# Antibody substitutions against a DUF317 domain protein

The target was a DUF317 domain-containing protein from Actinomadura bangladeshensis, and the sequence used may represent one domain of it. The binding site spanned a helix near the N-terminus, the loop leading into it, neighbouring strands and the C-terminal tail.

Target sequence: MQADRTWVVPQGDPAAVMDAVLRTLAALNWKDVTRQGWTVHARTGSRLAFRLWGAYLAPGRRRFPVRTTVSVASSPSGPAVTMSVAGDEGWYAVRLPIVDRLLAEAATTLHTALENATIHTANDTGY

Starting antibody Fv, heavy and light variable domains: VH: DVQLQESGPGLVKPSQSLSLTCTVTGYSITSFTYWNWIRQFPGNELEWMGYIYGSGNTDYNPSLKSRISITRDTSKNQFFLQLNPVTTEDTATYYCARISSRPRGGSYWGQGTLVTVSA VL: DIKMTQSPSLMSASPGEKVTMTCSASSSISNVYWYQQKPRSSPKPWIYLTSNLASGVPARFSGSGSGTSYSLTISSMEAEDAATYYCQQRGVEVYTFGAGTKLEIK

Residues are numbered sequentially along each chain, without an antibody numbering scheme. All structures and effects on binding come from modelling, and none has been tested in an experiment.

In the starting model, the heavy chain lay along the target helix at Ala15, Asp19, Leu22 and Arg23, also reaching Arg35 and the tail. The light chain covered the target loop around Asp13 and a patch formed by Pro14, Trp38 and Ala73. Each round was built on and compared with the parent, the best design up to that point.

## Round 1: light Ile29 to Val and light Arg90 to Lys

With light Ile29 changed to Val and light Arg90 to Lys, computed binding fell sharply, and the starting design remained the parent.

In CDR-L3, Lys90 kept the salt bridge that arginine had made with target Asp13. In CDR-L1, Val29 lost a marginal contact with target Pro76, while light Ser28 also left Pro76 and light Asn31 lost its hydrogen bond to the target Pro10 backbone. A little packing was gained elsewhere. Retaining the charge pair was not enough, though the loss could not be assigned to either substitution.

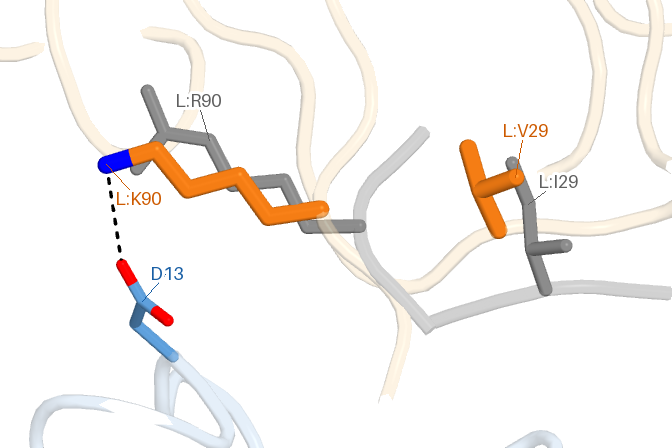
Light Arg90 to Lys and Ile29 to Val near target Asp13, with old side chains in gray, new ones in orange and target residues in blue. Dashes in these pictures mark polar contacts in a single prediction; the text goes by what most predictions agree on, which may be fewer bonds.

## Round 2: heavy Asn57 to His

Heavy Asn57 to His was predicted to destabilize the complex severely and was set aside.

In CDR-H2, the asparagine had rested against target Arg35 and hydrogen-bonded to its backbone. The variant could not be placed reliably on the target, so its contacts were unknown. The larger ring may have been hard to accommodate in this parent's binding geometry.

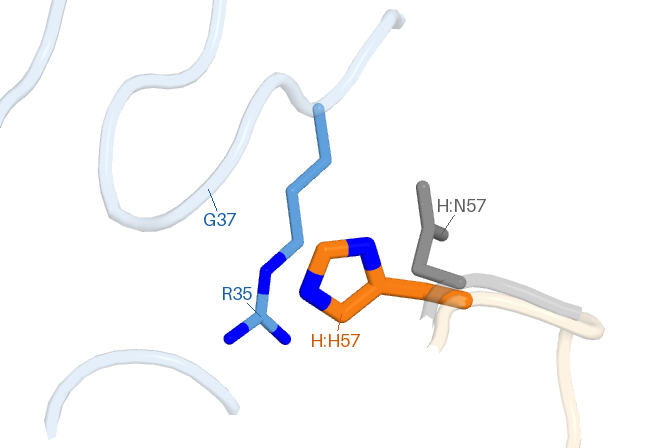
Heavy Asn57 to His beside target Arg35 and Gly37, with the variant laid onto the parent's pose.

## Round 3: heavy Tyr27 to Leu and heavy Arg98 to Val

The modelled interaction became much weaker when heavy Tyr27 became Leu and heavy Arg98 became Val. Neither was kept.

Both original residues, in CDR-H1 and CDR-H3 respectively, had packed against Tyr127 at the target's C-terminus. No dependable binding geometry emerged for the variant. Shorter aliphatic side chains may have withdrawn support from that ring or altered the antibody loops themselves.

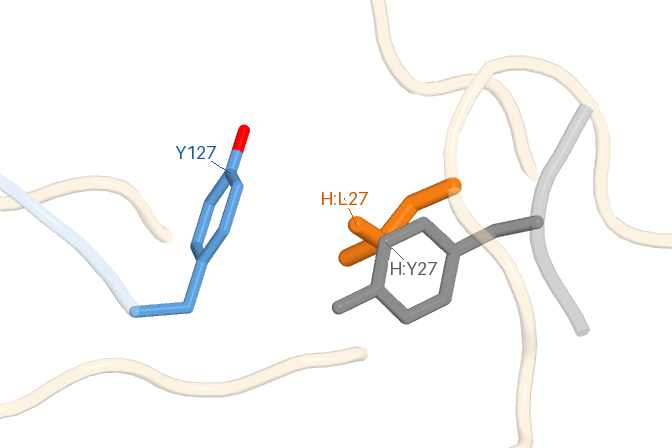
Heavy Tyr27 to Leu next to target Tyr127.

## Round 4: heavy Phe32 to Tyr and light Ile29 to Val

Pairing heavy Phe32 to Tyr with light Ile29 to Val sent computed binding far down, leaving the parent unchanged.

Phe32 in CDR-H1 had lain against target Arg23, whereas Ile29 only grazed target Pro76. The variant's placement was too uncertain to show whether the added hydroxyl fitted. Val29 had now appeared in both this loss and round 1, which made it suspect, but it was never tested alone.

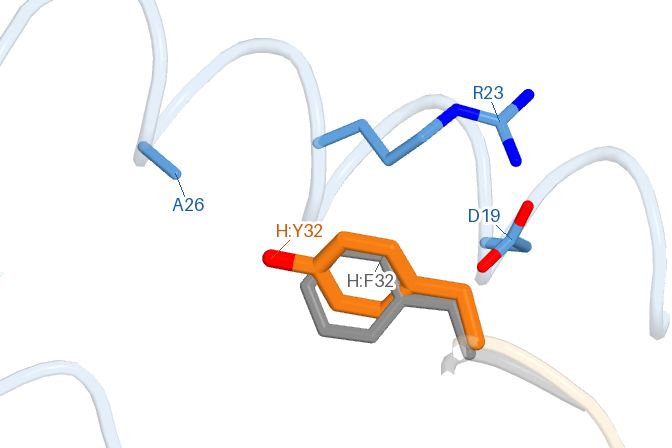
Heavy Phe32 to Tyr beside target Asp19, Arg23 and Ala26.

## Round 5: light Val92 to Leu

Light Val92 to Leu strengthened the modelled interaction, and this variant became the parent.

Like valine, the leucine in CDR-L3 packed against target Pro14, Trp38 and Ala73. The antibody shifted, bringing heavy Phe32 onto target Ala26, heavy Tyr53 against Asp19 and heavy Pro103 against Asp124. This model lost the backbone hydrogen bonds from position 92 to target Trp38 and Ser74, along with heavy Tyr34's bond to target Arg35 and some CDR-L1 contacts. The longer hydrophobic side chain probably suited the nonpolar patch better and helped seat the heavy chain along the helix.

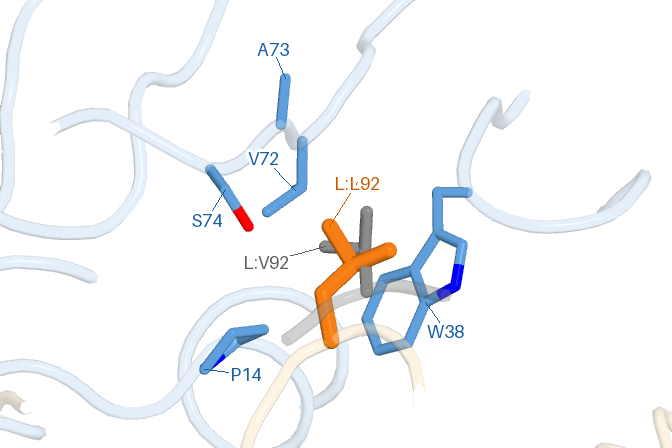
Light Val92 to Leu among target Pro14, Trp38, Val72, Ala73 and Ser74.

## Round 6: heavy Asn57 to His and light Asn31 to Thr

Together, heavy Asn57 to His and light Asn31 to Thr were predicted to stabilize the complex. Both were carried forward.

In this parent, Asn57 merely packed against target Arg35. Histidine added a hydrogen bond to it and reached target Gly37. Thr31 gave up a hydrogen bond to the target Gln11 backbone and only skimmed that loop, but light Arg90 gained packing and a salt bridge with target Asp13, and light Leu49 met target Ala122.

The same histidine had fared very poorly in round 2. Its effect apparently depended on context, perhaps the shift accompanying Leu92 or the presence of Thr31.

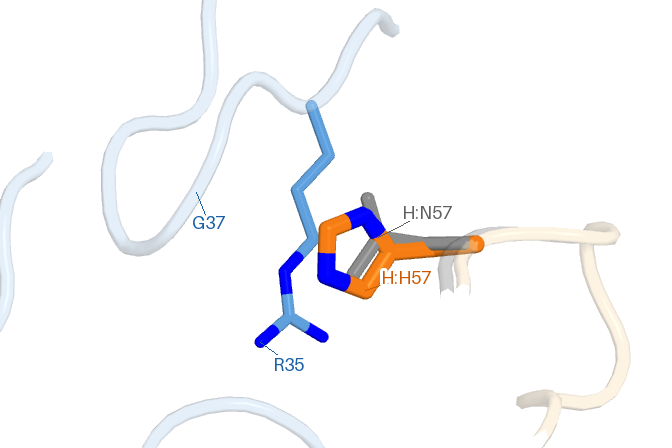
Heavy Asn57 to His beside target Arg35 and Gly37.

## Round 7: heavy Arg104 to Leu and light Leu49 to Asp

Computed binding dropped steeply with heavy Arg104 to Leu and light Leu49 to Asp, and the pair was discarded.

Arg104 in CDR-H3 had formed a salt bridge with target Asp124 and packed against it and Gly126. Leu49 in CDR-L2 had covered target Ala122. The variant had no trustworthy pose. Removing a positive charge while adding a negative one near the acidic tail may have been costly, as may putting a carboxylate against alanine.

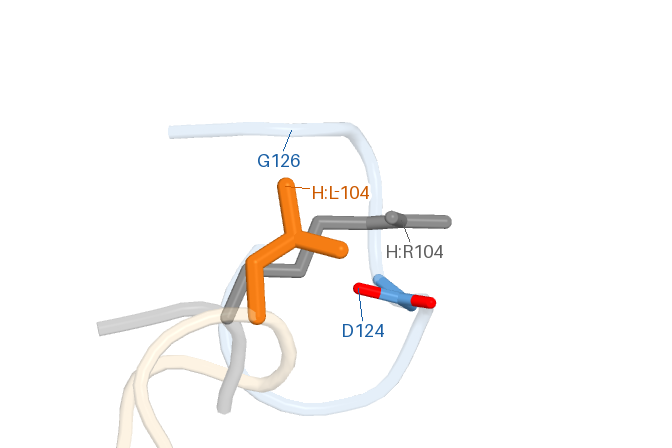
Heavy Arg104 to Leu near target Asp124 and Gly126, with the variant laid onto the parent's pose.

## Round 8: heavy Arg104 to His

Changing heavy Arg104 to His left computed binding about level, so the parent kept arginine.

Histidine lost the salt bridge to target Asp124 but stayed against Gly126 and hydrogen-bonded to its backbone. Light Asn52 also came into contact with Asp124. The salt bridge therefore seemed dispensable when other contacts replaced it, suggesting that its removal alone did not explain round 7.

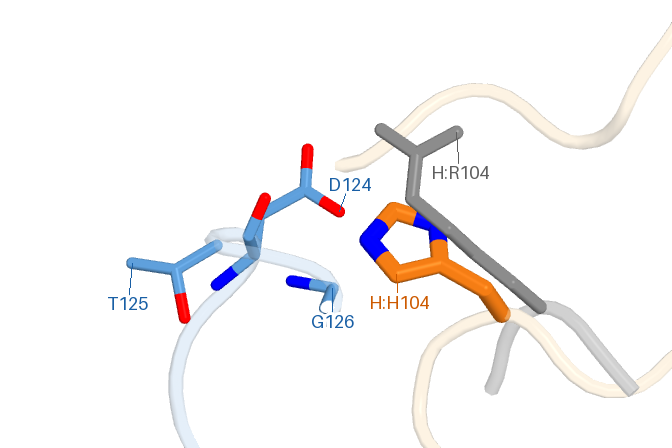
Heavy Arg104 to His beside target Asp124, Thr125 and Gly126.

## Round 9: heavy Tyr34 to Gln and light Ser28 to Thr

Heavy Tyr34 to Gln with light Ser28 to Thr made the modelled interaction far weaker. The parent stayed as it was.

Tyr34 in CDR-H1 had packed on target Ala15 and hydrogen-bonded to its backbone, while Ser28 had only brushed target Pro76. The variant's position could not be established. Glutamine can donate a hydrogen bond but lacks tyrosine's reach and flat face, making it the likelier, though unproven, cause.

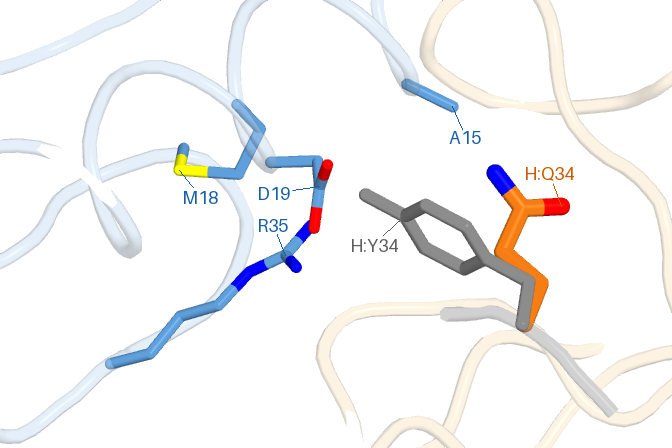
Heavy Tyr34 to Gln near target Ala15, Met18, Asp19 and Arg35, with the variant laid onto the parent's pose.

## Round 10: light Tyr95 to Arg

Light Tyr95 to Arg was predicted to leave the complex about as stable as before and was not adopted.

This CDR-L3 tyrosine had made little contact with target Ala15. Arginine formed a salt bridge with target Asp13, but light Tyr33 lost both its hydrogen bond and its packing there. Light Thr31 and Leu49 replaced light Ser30 against target Gln11. The new charge pair appeared to trade one partner of Asp13 for another, with no net benefit.

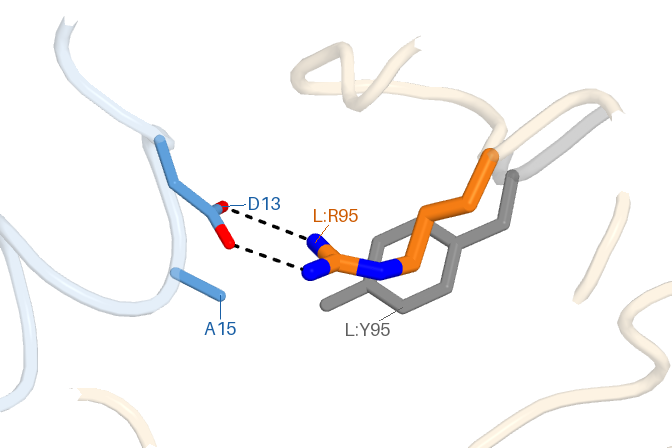
Light Tyr95 to Arg near target Asp13 and Ala15.

## Round 11: heavy Phe32 to Val and heavy Tyr53 to Val

Replacing both heavy Phe32 and heavy Tyr53 with Val was predicted to destabilize the complex greatly, and both aromatics were retained.

Phe32 had covered target Leu22, Arg23 and Ala26, with a backbone hydrogen bond to Arg23. Tyr53 in CDR-H2 had packed against target Asp19 and Leu22 and hydrogen-bonded to Asp19. No convincing complex was obtained for the variant. Valines were probably too short to cover this helix face, and they offered no hydroxyl for Asp19.

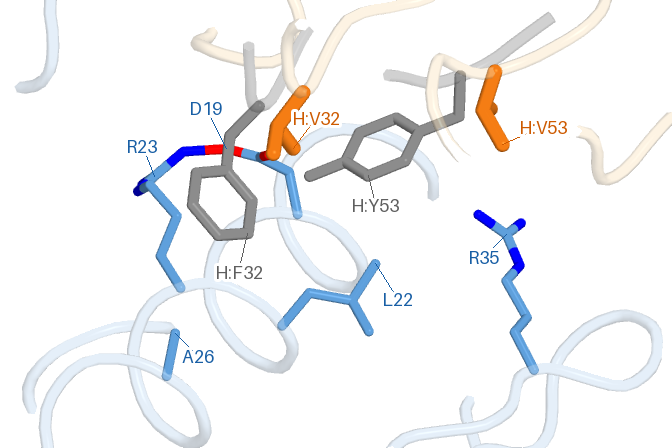
Heavy Phe32 to Val and Tyr53 to Val near target Asp19, Leu22, Arg23, Ala26 and Arg35.

## Round 12: heavy Asp59 to Glu and light Leu92 to Ser

Computed binding went down with heavy Asp59 to Glu and light Leu92 to Ser, so neither entered the parent.

In CDR-H2, Asp59's salt bridge with target Arg35 gave way to Glu59 packing on target Trp38. Ser92 abandoned leucine's contacts with target Pro14, Trp38 and Ala73, remaining only loosely against Ser74. Light Gly91 gained a backbone hydrogen bond to Ser74, but light Arg90 lost its salt bridge to target Asp13. Uncovering the hydrophobic patch and losing charge pairs could both have contributed.

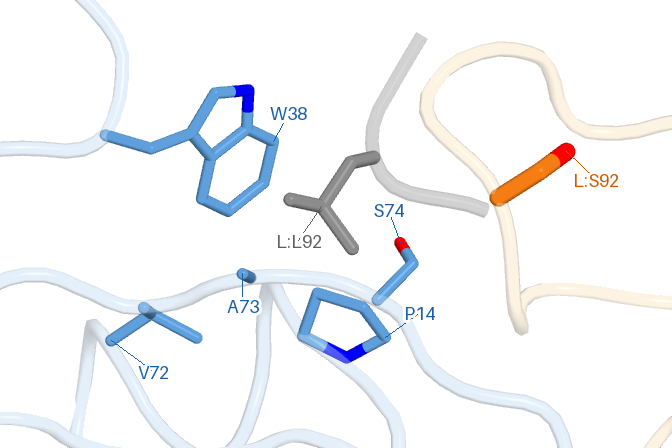
Light Leu92 to Ser among target Pro14, Trp38, Val72, Ala73 and Ser74.

## Round 13: heavy Ser55 to Asp and heavy Ser101 to Gly

The modelled interaction grew stronger with heavy Ser55 to Asp and heavy Ser101 to Gly, making this variant the parent.

Ser55 in CDR-H2 had no consistent target contact, whereas aspartate formed a salt bridge with target Arg35. In CDR-H3, glycine surrendered serine's hydrogen bond to target Asp19 and most of its packing on Ala16 and Asp19. Heavy Pro103 settled against Ala16, while heavy His57 left target Gly37. The new charge pair was a plausible source of the gain, but glycine may also have let the loop fit the helix better.

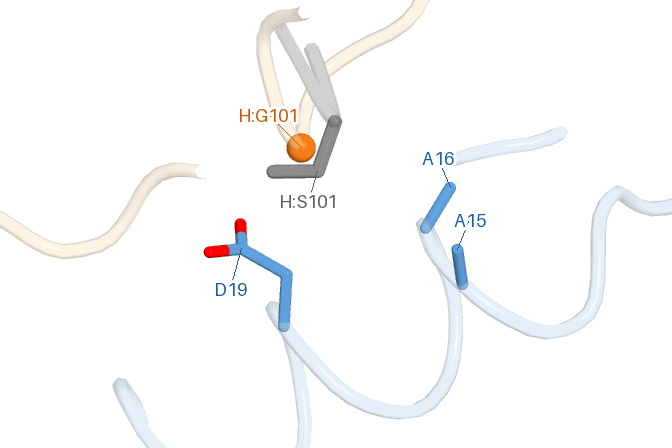
Heavy Ser101 to Gly beside target Ala15, Ala16 and Asp19.

## Round 14: heavy Tyr34 to Trp and light Thr31 to Ile

Heavy Tyr34 to Trp combined with light Thr31 to Ile lowered computed binding by a wide margin and was dropped.

Tryptophan preserved the packing and backbone hydrogen bond at target Ala15 and extended to Met18. Ile31 packed on target Gln11 and Asp13, where threonine had only skimmed the loop. However, heavy Pro103 left target Ala16, and light Ser30 lost its contact with target Gln11 and its hydrogen bond to the Gly12 backbone. The extra bulk may have displaced these neighbours, although the contacts did not readily explain so large a loss.

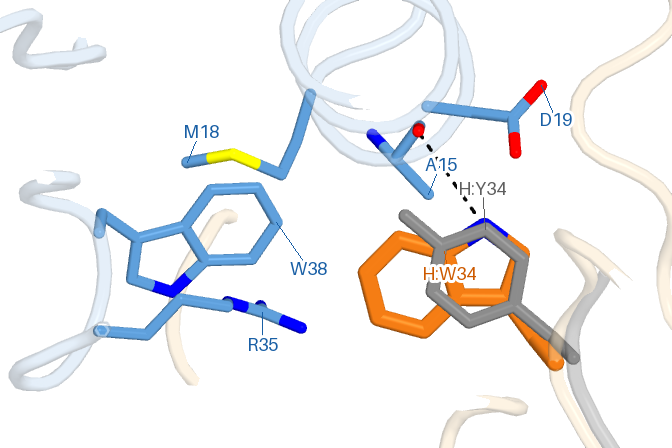
Heavy Tyr34 to Trp among target Ala15, Met18, Asp19, Arg35 and Trp38.

## Round 15: heavy Tyr53 to Arg

On its own, heavy Tyr53 to Arg weakened the modelled interaction drastically. Tyrosine stayed.

The ring had packed on target Leu22 and Asp19, with a hydrogen bond to the latter. Arginine might in principle pair with Asp19, but the variant found no reliable placement. Losing the aromatic surface, as in round 11, probably hurt, and nearby target Arg35 may also have repelled the new charge.

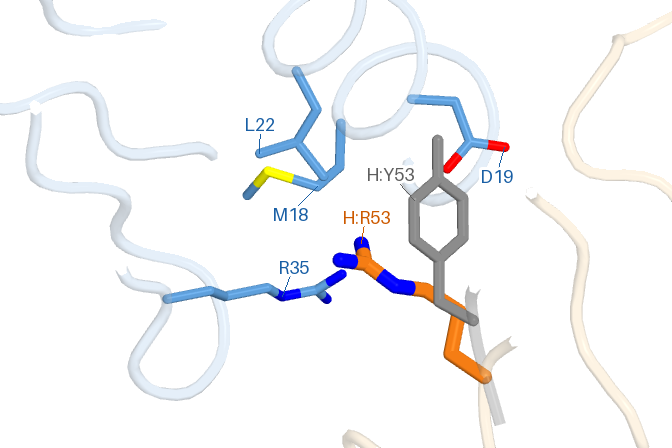
Heavy Tyr53 to Arg near target Met18, Asp19, Leu22 and Arg35.

## Round 16: light Leu92 to Met and light Tyr95 to Phe

Light Leu92 to Met with light Tyr95 to Phe produced no appreciable change in computed binding, and the parent was retained.

Methionine kept leucine's packing on target Pro14, Trp38, Ala73 and Ser74, as well as the backbone hydrogen bond to Trp38 seen in this parent, and also reached Val72. Phe95, like tyrosine, scarcely met target Ala15. The patch seemed to accept either long hydrophobic side chain, and the hydroxyl at position 95 appeared to matter little.

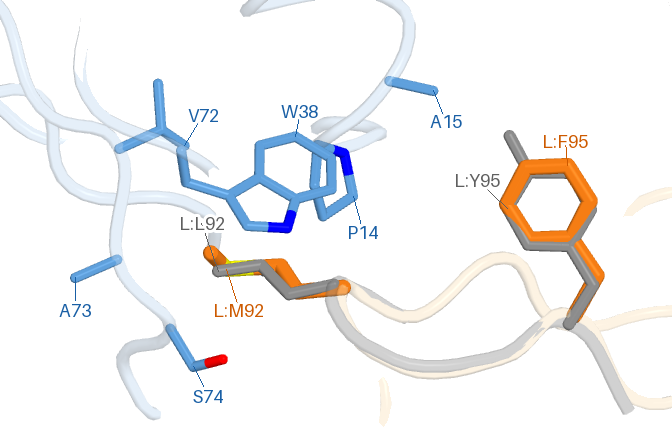
Light Leu92 to Met and Tyr95 to Phe near target Pro14, Ala15, Trp38, Val72, Ala73 and Ser74.

## The resulting design

The best design came from round 13. It carried heavy Ser55 to Asp, Asn57 to His and Ser101 to Gly, with light Asn31 to Thr and Val92 to Leu. Its predicted binding was far stronger than that of the starting design, and its interface was modelled with confidence.

Final sequences: VH: DVQLQESGPGLVKPSQSLSLTCTVTGYSITSFTYWNWIRQFPGNELEWMGYIYGDGHTDYNPSLKSRISITRDTSKNQFFLQLNPVTTEDTATYYCARISGRPRGGSYWGQGTLVTVSA VL: DIKMTQSPSLMSASPGEKVTMTCSASSSISTVYWYQQKPRSSPKPWIYLTSNLASGVPARFSGSGSGTSYSLTISSMEAEDAATYYCQQRGLEVYTFGAGTKLEIK

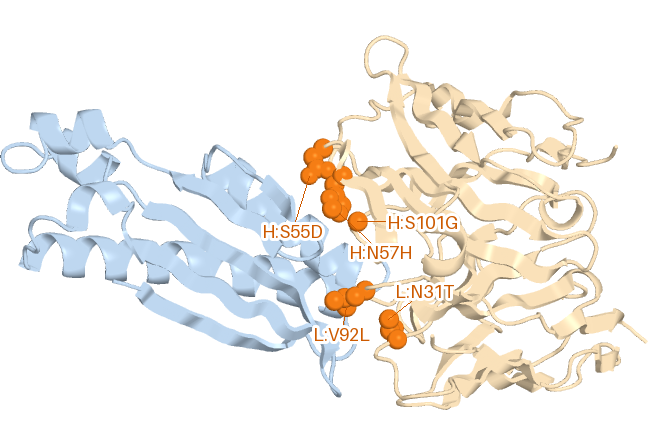
The whole final complex, with the target in pale blue, the binder in pale orange and side chains that differ from the start as orange spheres.

## What this target wants from a binder

The predictions favored aromatic coverage of the target helix: heavy Phe32 over Leu22, Arg23 and Ala26, heavy Tyr34 at Ala15, and heavy Tyr53 across Asp19 and Leu22. Every variant that altered one of these fared much worse, although only Tyr53 was changed alone.

The target patch around Pro14, Trp38 and Ala73 favored a long hydrophobic residue at light 92. Leucine improved on valine, methionine appeared comparable, and serine left the patch uncovered.

Target Arg35 was best served by heavy Asp55 and His57, with histidine's value depending on its context. Target Asp13 was held by light Arg90 and Tyr33, and a further arginine at light 95 added no predicted benefit. At the target's tail, heavy 104 accepted arginine or histidine, while light Leu49 supplied nonpolar contact with Ala122.

The predictions argued against a positive charge at heavy 53 and against shrinking the helix-facing aromatics. Less certainly, because they came in pairs, they also disfavored valine at light 29, aspartate at light 49, and added bulk at heavy 34 and light 31.